Side-chain choices in a minibinder for an Undibacterium chemotaxis protein

The starting design is a 71-residue minibinder that lays two helices across a helical face of its target, a chemotaxis protein from Undibacterium (possibly one domain of it). All structures and binding outcomes here are computational estimates, and none has been measured.

Target sequence: MDLESAIGKHAEWKVKFRAAISKNQKMDIAHVGNVHICEFGTWLDGDGKKQHMHLPEFSSLVEIHKHLHQEAVKVASLINAGKYPEAEAALSGASYSEASKNMSAGVMKLKKAVQVR

Starting design: SRKERIEEGIDILDAIYLAKQKQMVSILSDIEENVESDEEKDRLEDEVLEELFKIDEFLEKKAGELFKMLQ

Co-folded model of the target and the binder:
């Protein structure tokens, strides 16, 4: 898996949430909350784990990714409750923003750790 | 209608957002493939990530302004 592409894949979640918020649509919370079925999560469980589980940067990235999905579930839950102004505030809020930035930085930290070898 | 035009504006901002994300990811890949110095790689990648975060913040702000107009 191209690690940089994981940044773009999770950026697509913001667009999906914003479309649902602006158009008053519902989200599949079980899908949003499942860290194992997105392409990056599948890599973390399989080839990524086999190759990098000895690196502390890998363990950190697993937790960062899990936390981003937890923030995404918070947004999706507000959408499904019909609380669209609150969902938009959460999507643009500090907690979601930090989770997203940490994901991008964590991907690059793992990549650098792999390269130093 | 007015509502539809505001919704189209949000869709356009989201399209710009995805295009910029894709462009920044492509630049990161180009740095990895073409820059030989590890130190220069790190510097360039940090600069690209910083610009990505600035663009994201700006687009989030503009999308939020349009969303308020829907309310």
């Amino acid at each position: 898996m191209d690690l940089e592409s994981a940044i773009g894949k999770h950026a697509e979640w913001k667009v999906k949430f914003r479309a649902a918020i602006s158009k008053n649509q519902k989200m599949d919370i079980a899908h949003v909350g499942n860290v194992h079925i997105c392409e990056f999560g599948t890599w973390l469980d399989g080839d990524g784990k086999k190759q990098h589980m000895h690196l502390p940067e890998f363990s950190s990235l697993v937790e960062i990714h899990k936390h981003l999905h937890q923030e995404a579930v918070k947004v999706a839950s507000l959408i499904n409750a019909g609380k669209y102004p609150e969902a938009e505030a959460a999507l643009s809020g500090a907690s979601y923003s930090e989770a997203s930035k940490n994901m991008s930085a964590g991907v690059m930290k793992l990549k650098k750790a792999v390269q130093v070898r | 209608s007015r509502k539809e035009r505001i919704e189209e504006g949000i869709d356009i901002l989201d399209a710009i957002y995805l295009a910029k994300q894709k462009q920044m990811v492509s630049i990161l890949s180009d740095i990895e493939e073409n820059v030989e110095s590890d130190e220069e790689k790190d510097r360039l990648e940090d600069e690209v990530l910083e610009e990505l975060f600035k663009i994201d913040e700006f687009l989030e702000k503009k999308a939020g302004e349009l969303f308020k107009m829907l309310q």

The binder's first helix runs past target R18, V15, A11 and E4, while its second returns along target K112, M108 and K101 toward E88. Each step mutates the reference, the best binder so far.

Problem 1. Binder F53 rests against target K101 and S104. What does F53Y do?

Solution. It is predicted to be harmless, and the reference stays. Tyrosine keeps only the K101 contact, and binder D46 loses its salt bridge to target K112, apparently at little cost.

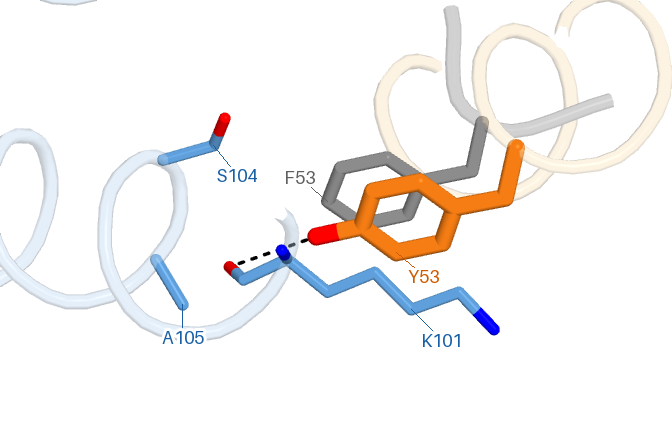
F53Y near target K101, S104 and A105, with the old side chain gray, the new one orange and target residues blue. Here and below, any dashes link polar atoms that lie close in one sampled model; some don't hold up in repeat predictions, and the text doesn't count them.

Problem 2. Binder L18 touches target E12 and V15, while binder L70 grazes target S22. How do L18I and L70K fare together?

Solution. The pair scores about level with the reference and is not kept. Isoleucine preserves both contacts, as suits a similar aliphatic side chain, and lysine hydrogen-bonds to the backbone of S22.

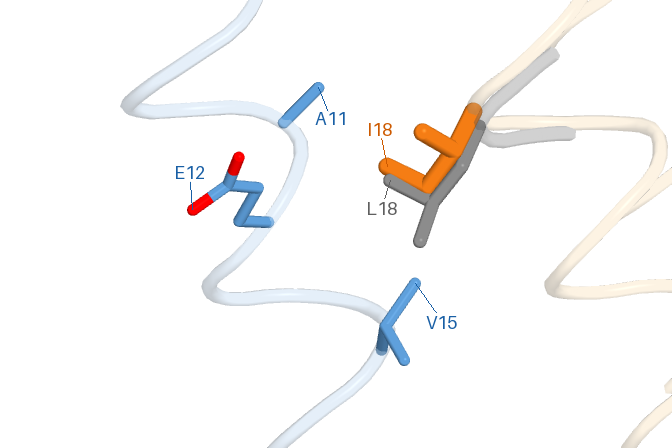
L18I beside target A11, E12 and V15.

Problem 3. What if the same leucine, against target E12 and V15, undergoes L18Y?

Solution. Predicted affinity falls, so leucine stays. The tyrosine cannot be placed reliably; its ring may be too bulky here.

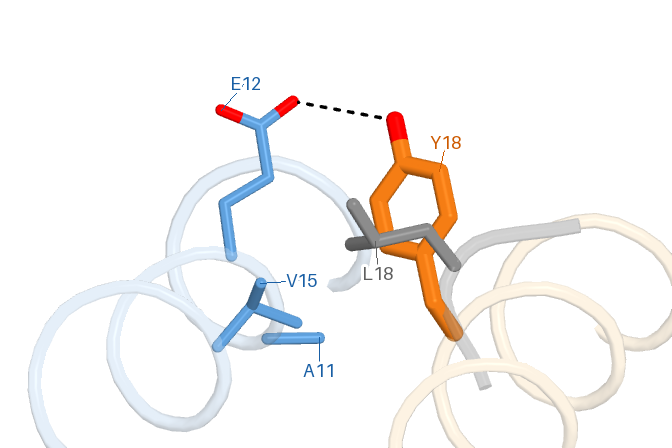
L18Y beside target A11, E12 and V15.

Problem 4. Binder D11 forms a salt bridge with target K23. What follows from D11N?

Solution. Predicted binding hardly moves, and the reference stands. The neutral asparagine finds no lasting partner, which suggests the bridge is dispensable.

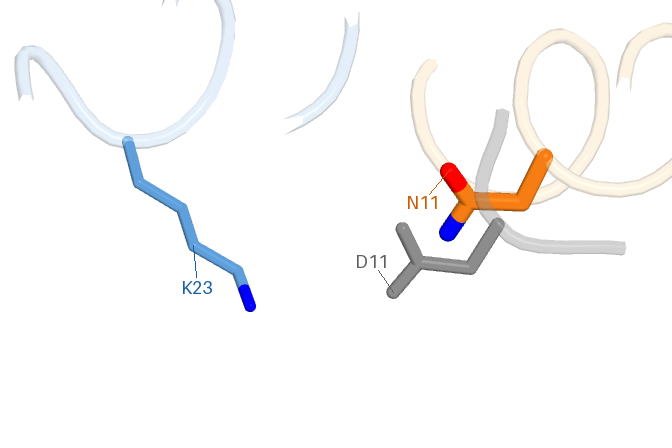
D11N with target K23.

Problem 5. How does F53I affect the binder position that meets target K101 and S104?

Solution. The variant ranks about the same and is set aside. Isoleucine still reaches K101, so an aromatic ring seems optional.

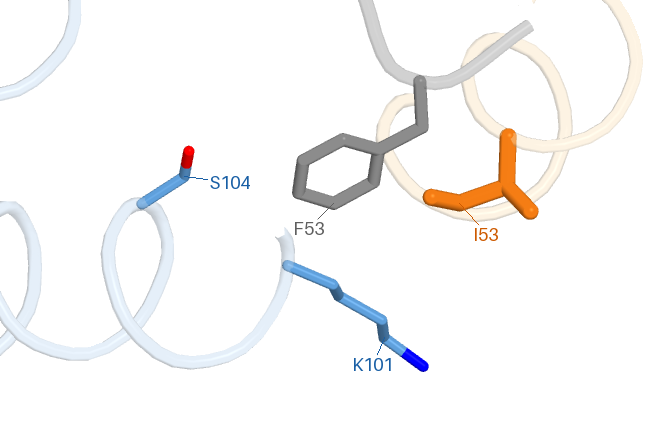
F53I near target K101 and S104.

Problem 6. Binder L28 lies against target E4 and M108. What is the effect of L28K?

Solution. It is predicted to be very harmful and is dropped. The lysine's placement is uncertain, but a charge probably sits poorly where leucine covers the nonpolar methionine.

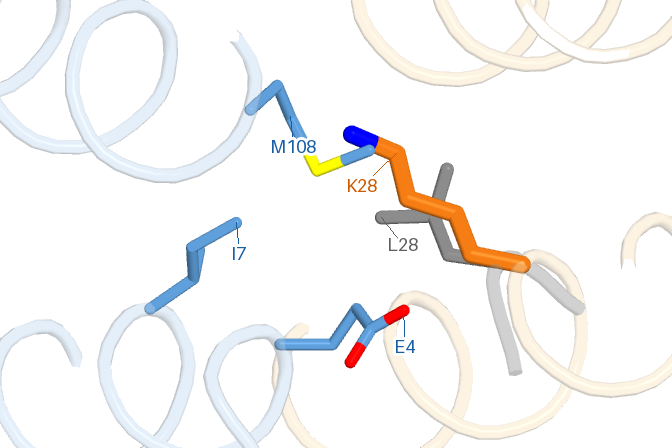
L28K overlaid on the reference's pose, with target E4, I7 and M108.

Problem 7. Binder E32 touches target K111, hydrogen-bonds to target Q115 and lies near the like charge of target E4. How does E32I rank?

Solution. It ranks better and becomes the reference. Isoleucine leans on target K112; elsewhere, binder L18 gains contact with target A11 and binder D46 loses its bridge to K112. Easing the repulsion and offering nonpolar surface to the lysine's hydrocarbon stem plausibly outweigh the lost polar bonds.

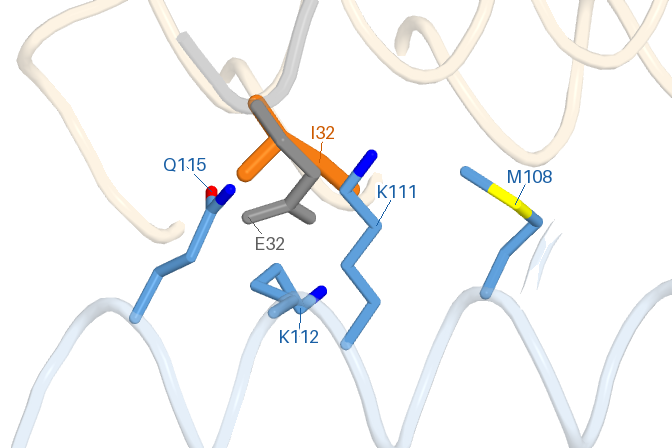
E32I with target M108, K111, K112 and Q115, the earlier binder overlaid on the new pose.

Problem 8. Binder L18 now contacts target A11, E12 and V15. What happens with L18H?

Solution. The variant scores far below the reference and is discarded. Histidine has no dependable modelled position. Taken with the isoleucine and tyrosine results, this suggests a patch that prefers aliphatic side chains to rings bearing polar groups.

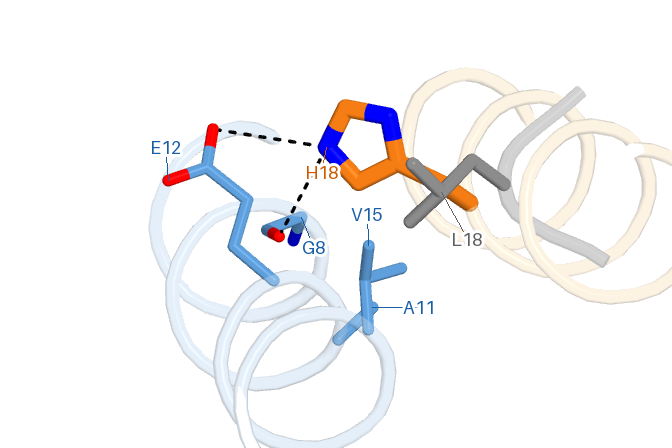
L18H among target G8, A11, E12 and V15.

Problem 9. Binder E57 makes a salt bridge to target K101. What does E57D change?

Solution. Predicted affinity rises sharply, and the mutation is carried forward. Aspartate keeps the bridge, binder Y17 gains a hydrogen bond to target S100, and binder E60 no longer sits close to the negative target E88. The shorter side chain may let the helices settle more favorably, though the bridge alone does not explain so large a gain.

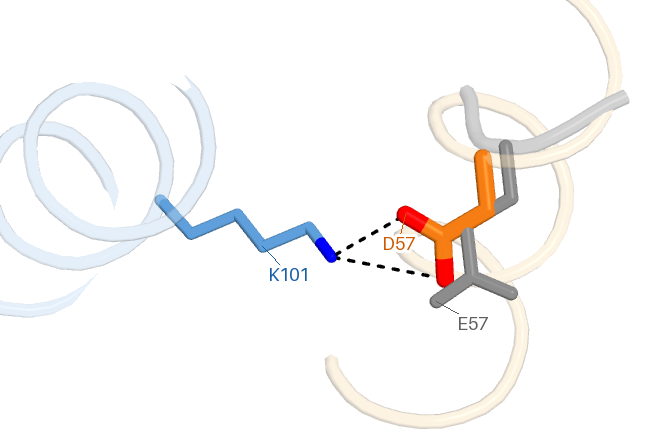
E57D with target K101.

Problem 10. Binder E7 only brushes target S22 and K23, while binder E45 lies against target K112 in a salt bridge. What comes of E7L with E45R?

Solution. Together they are predicted to boost binding, and both enter the reference. Leucine settles against S22, and arginine contacts target K109 despite their shared charge. Added surface contact may be the reason, but neither mutation can be credited separately.

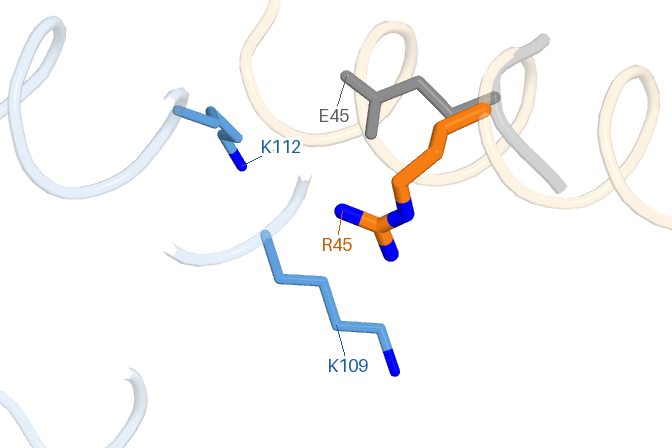
E45R near target K109 and K112.

Problem 11. Binder E60 touches target K14 and S92 and forms salt bridges with target K14 and R18. How does E60D compare?

Solution. It scores about even, leaving the reference unchanged. Aspartate retains both bridges and the S92 contact, and the backbone of binder G64 adds a hydrogen bond to target E88. Charge seems to matter more than length here.

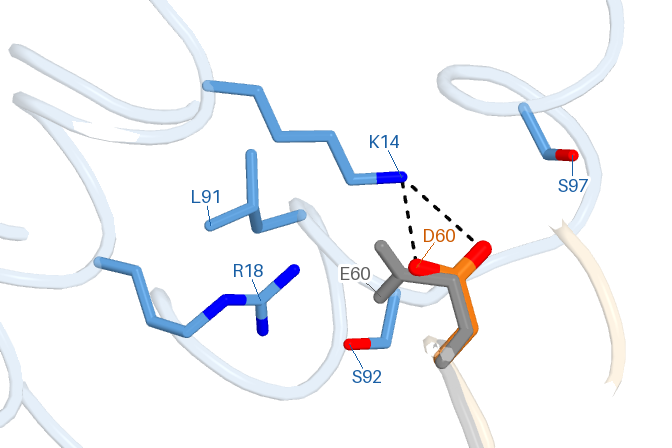
E60D among target K14, R18, L91, S92 and S97.

Problem 12. In the current reference, binder I32 nestles against target K111, K112 and Q115. What does I32N do?

Solution. It is predicted to diminish binding greatly, so isoleucine remains. Asparagine hydrogen-bonds to target E4 instead, and the losses elsewhere include the bond from binder Y17 to target S100. Since both glutamate and asparagine trail isoleucine, the position probably needs nonpolar contact as well as freedom from repulsion.

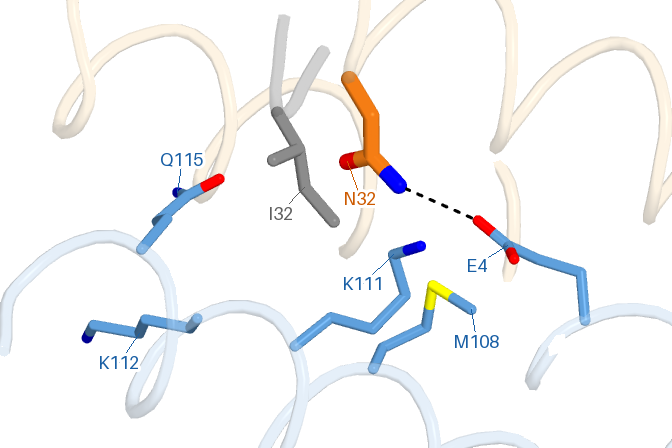
I32N with target E4, M108, K111, K112 and Q115.

Problem 13. Binder D38 scarcely reaches target K112 and V116. Where does D38E rank?

Solution. It ranks alongside the reference and is not adopted. The longer glutamate touches both residues, forming a salt bridge and a backbone hydrogen bond with K112. These may add little because water competes for them at the interface's edge.

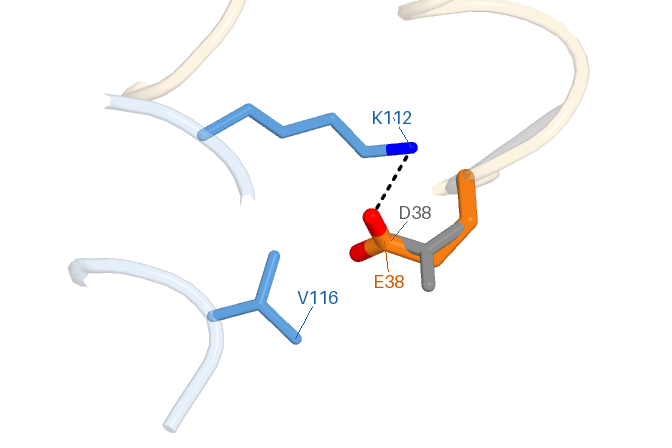
D38E beside target K112 and V116.

Problem 14. With binder D38 skimming target K112 and V116, and binder E60 bridging target K14 and R18, what does combining D38E and E60D give?

Solution. Predicted affinity holds steady, and neither is kept. Each residue makes much the same contacts as it does singly, with no sign that the two reinforce each other.

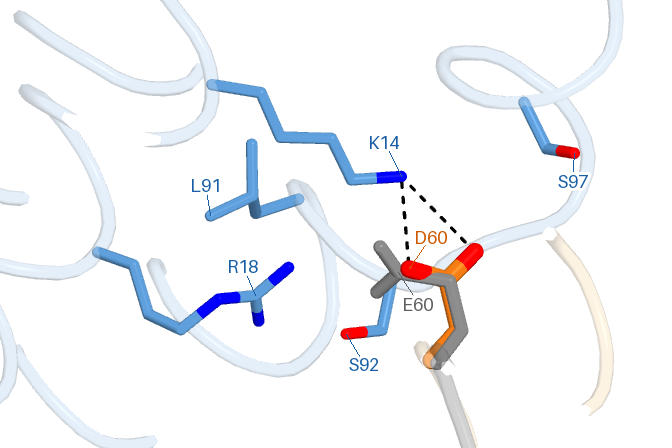
E60D in the double mutant, with target K14, R18, L91, S92 and S97.

Problem 15. Binder Y17 lies over target A11 and K14 and hydrogen-bonds to target S100, while binder F53 meets target K101 and S104. How does Y17L with F53Y fare?

Solution. The pair ranks far worse and is rejected. Neither new side chain can be located with confidence. Because F53Y alone is predicted to be harmless in the starting design, suspicion falls on losing the ring and hydroxyl of Y17, although Y17L is not tested alone.

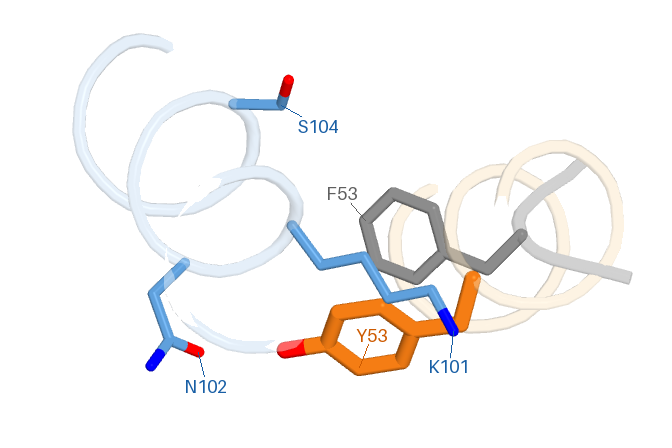
F53Y with target K101, N102 and S104, the variant overlaid on the reference's pose.

Problem 16. Binder L49 sits against target A105. What results from L49V?

Solution. Predicted affinity falls steeply, and leucine is retained. Valine makes no consistent contact with the target, although binder Q21 gains a hydrogen bond to target S104. Valine is probably too short to fill the space opposite the small alanine.

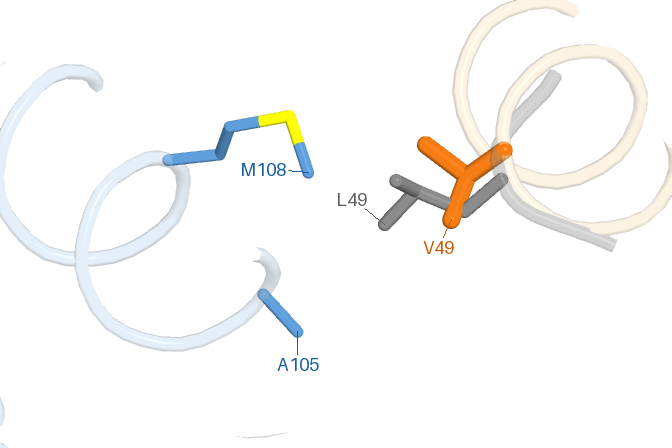
L49V near target A105 and M108.

The best design carries E7L, E32I, E45R and E57D. It scores far above the start, and its interface is confidently predicted.

Final design: SRKERILEGIDILDAIYLAKQKQMVSILSDIIENVESDEEKDRLRDEVLEELFKIDDFLEKKAGELFKMLQ

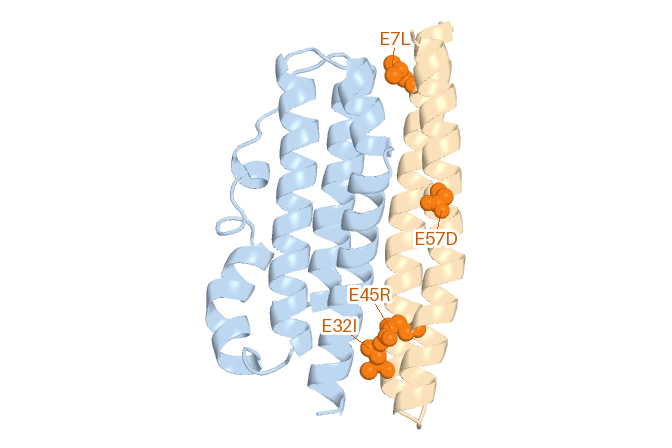
The whole final complex, with the target pale blue, the binder pale orange and side chains that differ from the start as orange spheres.

For this target, the predictions favor aliphatic side chains at four binder positions: leucine or isoleucine at 18 against target V15, L28 against target M108, I32 beside target K111 and K112, and L49 reaching target A105. Binder Y17, bonded to target S100, also appears worth keeping. Around these, acidic residues meet the target's positive charges, with aspartate preferred at binder position 57 opposite K101, and either acid serving at 60 opposite K14 and R18. Binder L7 and R45 are supported only as a pair.

Binder positions 11, 38, 53 and 70 appear more tolerant, and extra polar bonds at the rim bring no clear predicted gain. The changes to avoid are tyrosine or histidine at 18, lysine at 28, glutamate or asparagine at 32, the shorter valine at 49 and probably leucine at 17.